Q: The target is small ribosomal subunit protein eS17 from Picrophilus torridus, and the binder is a nanobody.

Target sequence: MGSIRPSNIKRIAEEIVDNNPGIFNEDFENNKKILSEMLKNSVTKKTMNAIAGYVTRYILKKKSKEKSEMEQLGLA

Starting design: QVQLVETGGGLVQPGGSLRLSCTASGFTDDSSIMNWVRQAPGKGLEWLSSILASGNIITYADSVKGRFTISRDNAKNTLYLQMNSLQPDDTAVYFCARLVITRGLEFHTYWGQGTQVTVSS

The predicted pose of the binder on its target:
Amino acid sequence: MGSIRPSNIKRIAEEIVDNNPGIFNEDFENNKKILSEMLKNSVTKKTMNAIAGYVTRYILKKKSKEKSEMEQLGLA
Amino acid sequence: QVQLVETGGGLVQPGGSLRLSCTASGFTDDSSIMNWVRQAPGKGLEWLSSILASGNIITYADSVKGRFTISRDNAKNTLYLQMNSLQPDDTAVYFCARLVITRGLEFHTYWGQGTQVTVSS
């Protein structure tokens, strides 16, 4: 009940990004640095790295979607 | 009760400057990120800048980098946004937002009421 599971890591990462849509970028080390300050006493280092990985992938997915939409409109 | 209050908005001519303030009260935690976000008329939310509780990590959106400066004064529980070289497309309601993470990894984002910035001749 109180342990963090893999599915929770994805949800946590998406929730953090969606509630703070501009502080993360495509750089894993930048995202990890930010998350380390946010979560430092709340999770293990292993869990921190997993969240940072999902945050980074989620950002890349959002940027790829935005680029595709711009290309469809002829703006890119 | 927790509260974020923005002040400092107003009408300014193109090329002008404004400094926004966001005063926090009632918060008992330190695991937080403070943000400035704006919403132009008929548009979605646009993130502008973030600063962590330590003050050591600051990020900016490309649209405002070099013109806007985020800072905080922990003694006054106040977040600032210095806005220079304002243009008409900076017209928006400006919000401060605080992301708080509790021990159970529950996330709470608190928003101020917003302050209107209008850049027009």

How does this nanobody sit on the target?

A: The predictions cannot place it with confidence. Every structure and binding effect here is computed, not measured in a laboratory. Residues are numbered sequentially along each chain, not by an antibody scheme. Each design is built on the running best, initially this starting sequence, and compared with it.

Q: Will I101V, in CDR3, let the binder engage the target more strongly?

A: No, about as strongly, by prediction. Valine keeps isoleucine's branched, hydrophobic character with one carbon fewer. Neither version has a reliable pose, so there are no contacts to compare, and I101 stays.

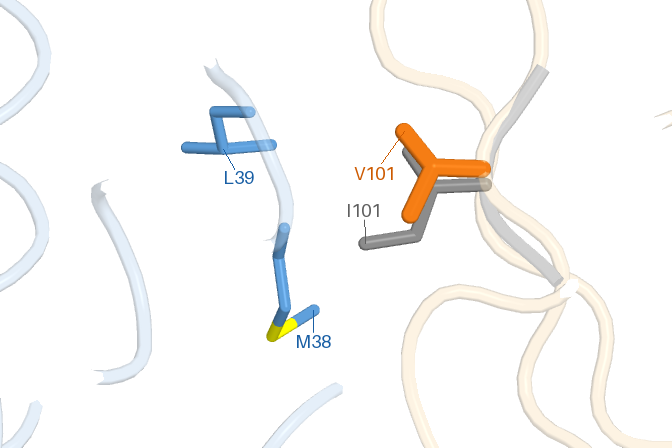
Binder substitution I101V with target M38 and L39, showing the old side chain in gray, the new one in orange and target residues in blue. In every panel, a dashed line is a polar contact in that particular model; the text follows the consensus of the predictions, so the two can differ.

Q: Does S31Y, in CDR1, improve binding, or is it a liability?

A: Neither; it's predicted to be neutral. A large aromatic side chain replaces a small polar one, but the nanobody still finds no definite position. It is not kept.

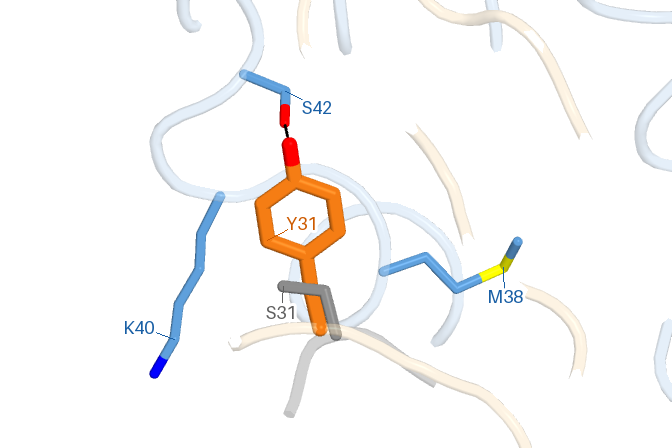
Binder substitution S31Y with target M38, K40 and S42.

Q: Does I33F/L99T/R103P make this a weaker binder?

A: Not weaker, just about equivalent in the predictions. CDR1 gains an aromatic ring, while CDR3 trades a leucine for polar threonine and a charged arginine for rigid proline. The placement remains uncertain, the separate effects are unknown, and none is carried forward.

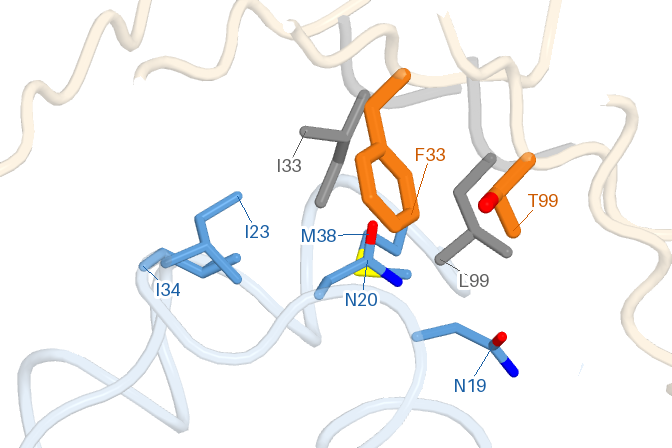
Binder substitutions I33F/L99T with target N19, N20, I23, I34 and M38.

Q: What's the verdict on N35S?

A: Neutral, with predicted binding essentially unchanged. This CDR1 side chain becomes shorter and stays polar, with no dependable interface to interpret. N35 remains.

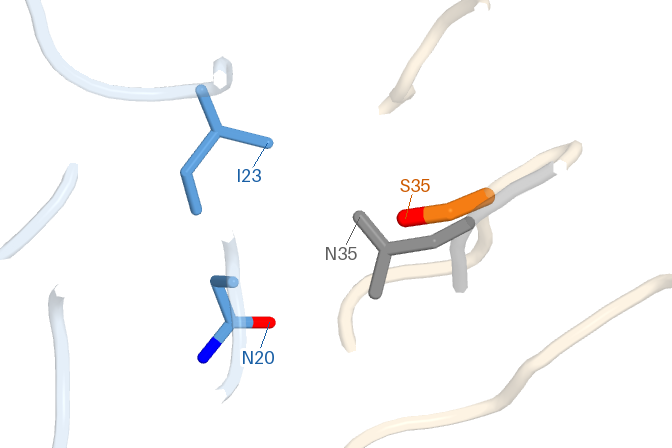
Binder substitution N35S with target N20 and I23.

Q: Does I33F/L99T/T102D impair binding?

A: No; computed binding stays about where it is. The earlier pair now comes with a negative charge in CDR3, and again no clear pose emerges. The starting design is still the running best.

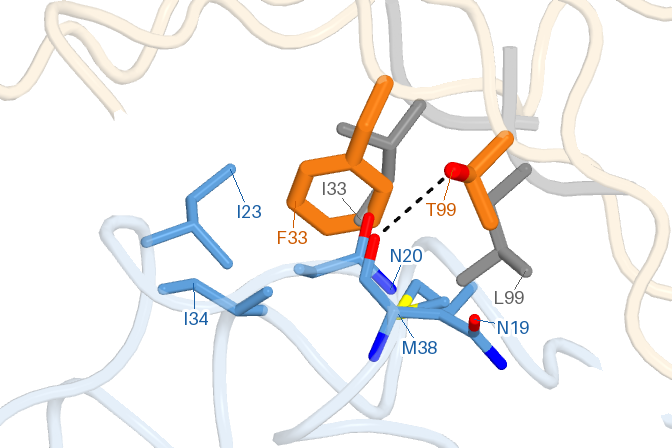
Binder substitutions I33F/L99T with target N19, N20, I23, I34 and M38.

Q: So if I introduce L52K, in CDR2, does binding go down?

A: Yes, it's predicted to drop, so L52 stays. Lysine puts a charge in place of a hydrophobic side chain, which can be costly if buried. With neither design reliably placed, though, contacts cannot explain the loss.

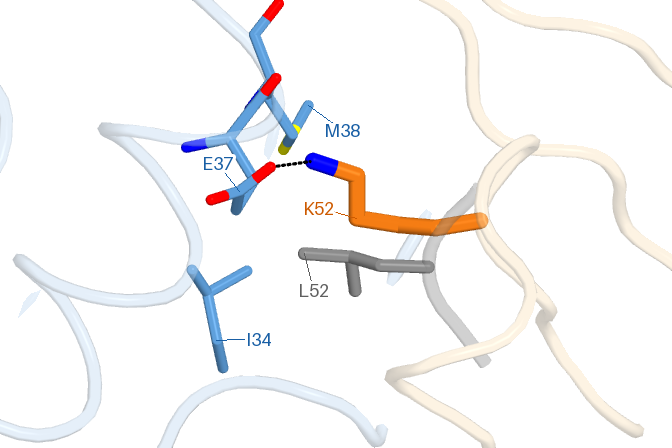
Binder substitution L52K with target I34, E37 and M38.

Q: Will L99T alone let the binder engage the target more strongly?

A: Yes, far more strongly, according to the predictions. The previously unplaced nanobody now has a defined pose, in which T99 of CDR3 rests against target N20 and hydrogen-bonds to it. Threonine is smaller than leucine and offers a hydroxyl, which plausibly suits that polar neighbor. This becomes the running best.

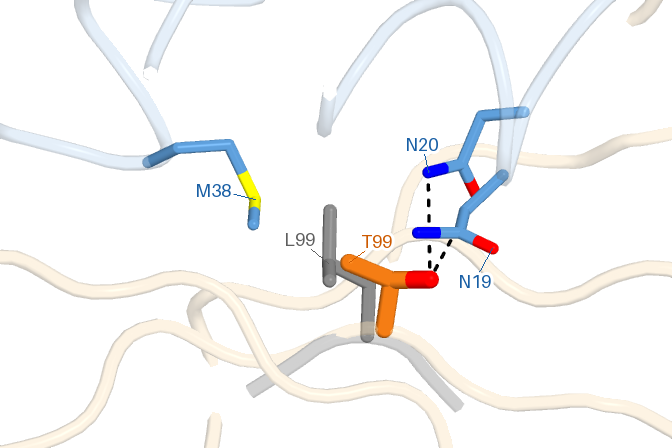
Binder substitution L99T with target N19, N20 and M38.

Q: With T99 in place, does I33T improve binding, or is it a liability?

A: It's a large predicted liability. Binder I33 nestles against target I16, N20, I23, F24, I34 and M38, a mostly hydrophobic patch. Threonine only grazes N20, I23 and M38, probably being too small and polar to fill the space.

The nanobody also shifts. Its N35 loses a hydrogen bond to target N20, while its L52 and I57 come away from target I34 and I23, respectively. New hydrogen bonds join binder G44, W47 and S54 to target G74, P21 and E37, in that order, but apparently do not compensate. I33 stays.

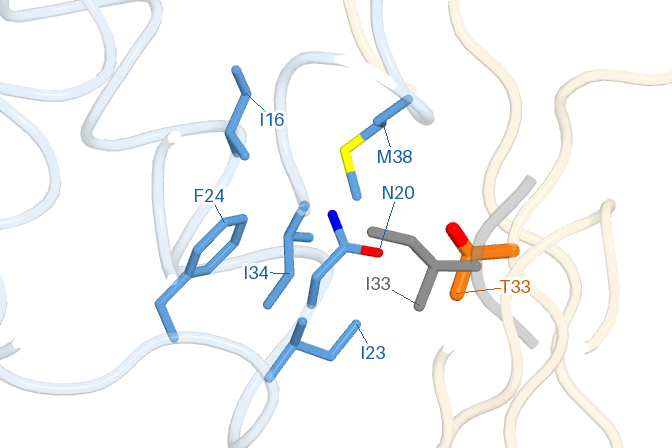
Binder substitution I33T with target I16, N20, I23, F24, I34 and M38.

Q: Does I33F make the running best a weaker binder?

A: Yes, a far weaker one by prediction, and it is dropped. Isoleucine's packing gives way to no reliable pose at all. Phenylalanine is hydrophobic too, so its bulk or flat shape may be the trouble. This could also explain why the earlier designs combining L99T with I33F show no gain.

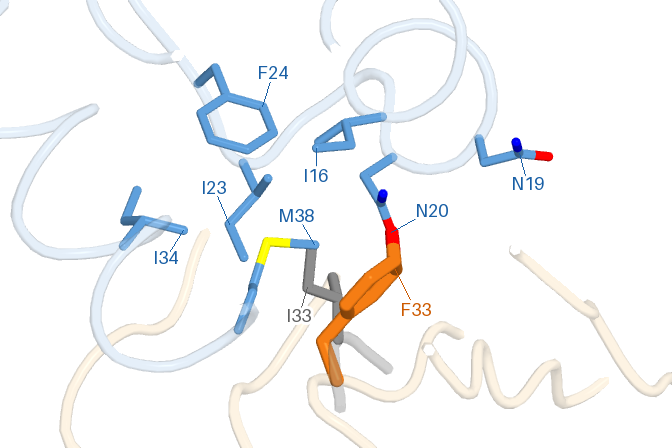
Binder substitution I33F with target I16, N19, N20, I23, F24, I34 and M38.

Q: What's the verdict on I33L?

A: Unfavorable, with much weaker predicted binding. The defined pose disappears again, although leucine matches isoleucine in size and differs only in where it branches. Taken together, the substitutions here suggest that the patch needs both isoleucine's shape and its hydrophobicity. I33 is retained.

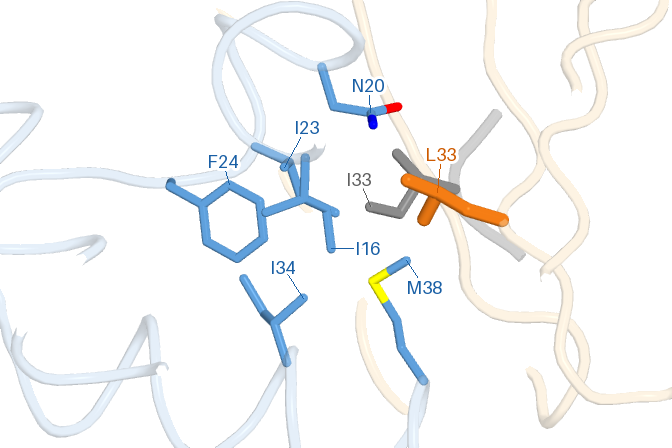
Binder substitution I33L with target I16, N20, I23, F24, I34 and M38.

Q: Does T59S, in CDR2, impair binding?

A: No; modelled binding is left intact. Serine keeps the hydrogen bond to the backbone of target G22 but loses threonine's packing against target I23, so the methyl group seems dispensable. Elsewhere, binder L105 gains contact with target V43 and T47, while binder L52 and T99 stop packing against target E37 and N20, respectively. With no clear gain, T59 stays.

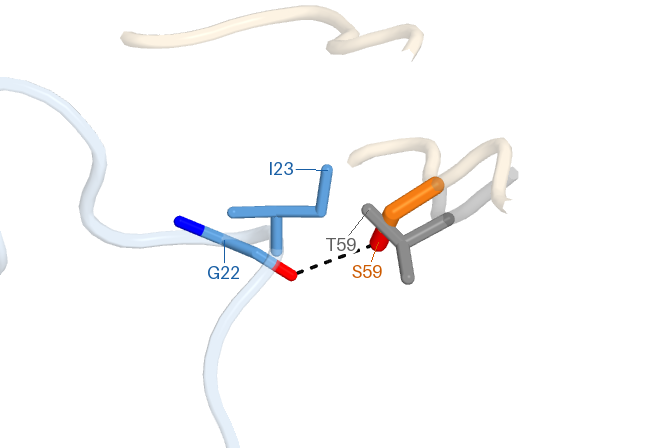
Binder substitution T59S with target G22 and I23.

Q: So if I introduce I57P, does binding go down?

A: No, it's predicted to go up slightly. In CDR2, I57 lies against target I23, K33 and I34; proline keeps the two isoleucines and lets go of K33. Those contacts do not explain a gain, though proline's ring may steady the loop. I57P joins L99T in the running best.

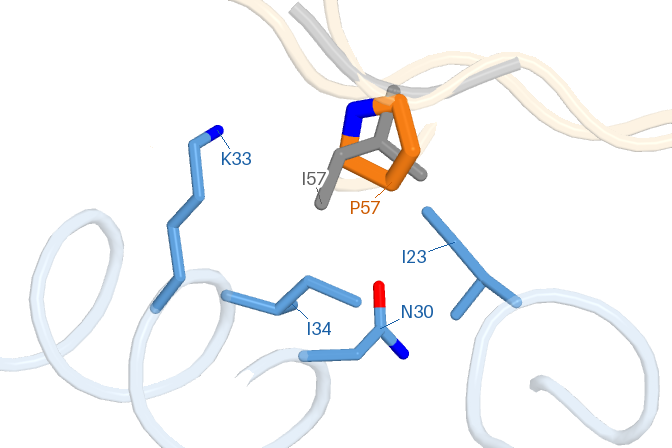
Binder substitution I57P with target I23, N30, K33 and I34.

Q: Will F107L, in CDR3, let the binder engage the target more strongly?

A: No, it's expected to bind about as strongly. F107 touches target I12, I16, L35, M38 and L39, whereas the smaller leucine reaches I12, E15 and I16. Binder I101 picks up target M38, binder L105 picks up target I12, and binder T109 trades packing against target N19 for a hydrogen bond. Binder I33 and L105 lose target I34 and S42, respectively. The changes seem to cancel, and the running best stands.

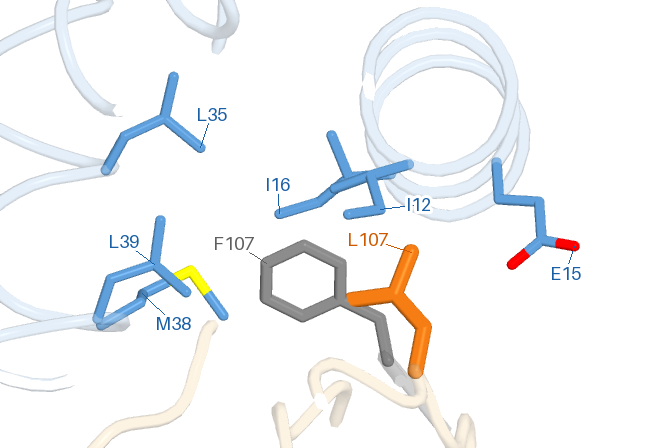
Binder substitution F107L with target I12, E15, I16, L35, M38 and L39.

Q: Does D30S/E106H/F107L improve binding, or is it a liability?

A: It improves predicted binding slightly, and all three are carried forward. D30 in CDR1 only brushes target K40. E106 in CDR3 forms a salt bridge with target R11 but also lies near the like charge of target E15. Neither S30 nor H106 makes lasting contact, and L107 packs as it does when introduced alone.

Since F107L by itself is neutral, the gain probably involves D30S, E106H or both. Relief of repulsion from E15 is one possibility, but no design isolates it.

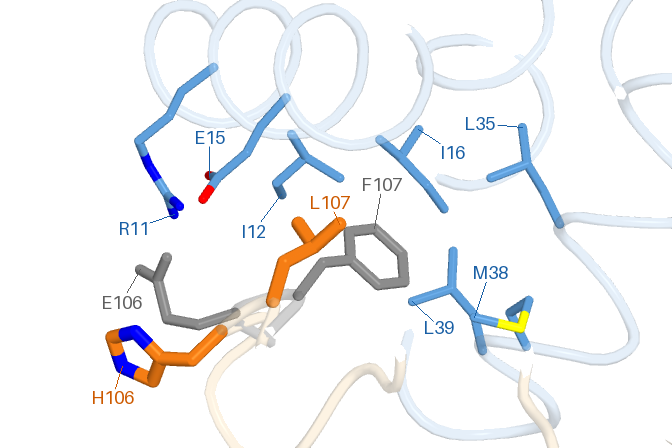
Binder substitutions E106H/F107L with target R11, I12, E15, I16, L35, M38 and L39.

Q: Does I33F/A53G/N56S make this a weaker binder?

A: Yes, much weaker in the predictions, and none of it is kept. Beforehand, binder I33 fills its hydrophobic patch, while in CDR2, A53 skims target E37 and the backbone of N56 hydrogen-bonds to target K33. Afterward there is no trustworthy pose. I33F is the likely cause given its effect alone, though the other two may contribute.

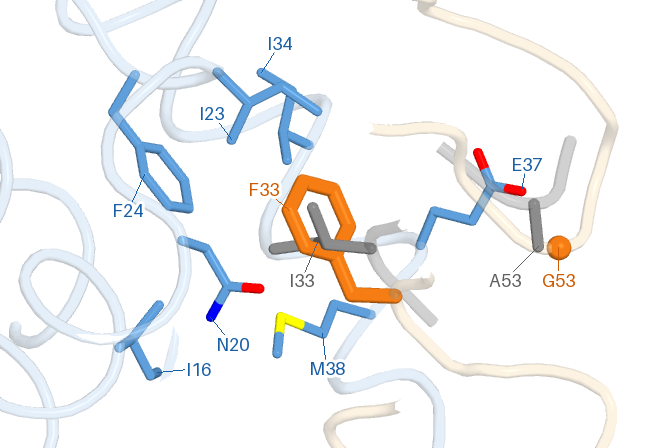
Binder substitutions I33F/A53G with target I16, N20, I23, F24, I34, E37 and M38.

Q: Which design is best overall?

A: The one carrying D30S/I57P/L99T/E106H/F107L. It is predicted to bind far better than the start, with L99T the largest step, and its modelled interface is moderately confident.

Final design: QVQLVETGGGLVQPGGSLRLSCTASGFTDSSSIMNWVRQAPGKGLEWLSSILASGNPITYADSVKGRFTISRDNAKNTLYLQMNSLQPDDTAVYFCARTVITRGLHLHTYWGQGTQVTVSS

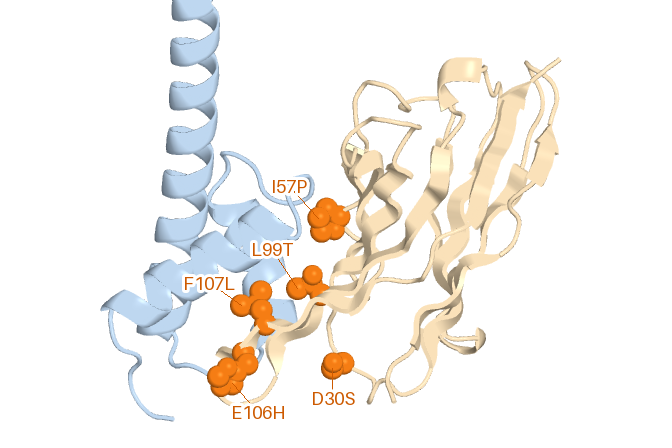
The whole final complex, with the target in pale blue, the binder in pale orange and side chains that differ from the start as orange spheres.

Q: What does this target want from a binder?

A: The predictions favor hydrophobic side chains fitted to its helices and adjoining loops. Binder I33 covers the patch around target I16, I23, F24 and M38. Binder L52 and I101 extend the coverage to target I34 and L39, and binder L105 and L107 meet around target I12. On the binder's framework and CDR2, W47, S50 and P57 lie along the target's P21 to I23 loop, with proline slightly preferred to isoleucine at 57.

They also favor small polar partners beside that patch, above all T99, which joins binder N35 in hydrogen-bonding to target N20. Binder S54, T59 and T109 add hydrogen bonds to target E37, G22 and N19, respectively. Serine is tolerated at 59, and either phenylalanine or leucine at 107.

The predictions argue against leucine at 99 and, on less structural evidence, lysine at 52. Most consistently, they disfavor replacing I33, whether with polar threonine, bulky phenylalanine or even closely related leucine.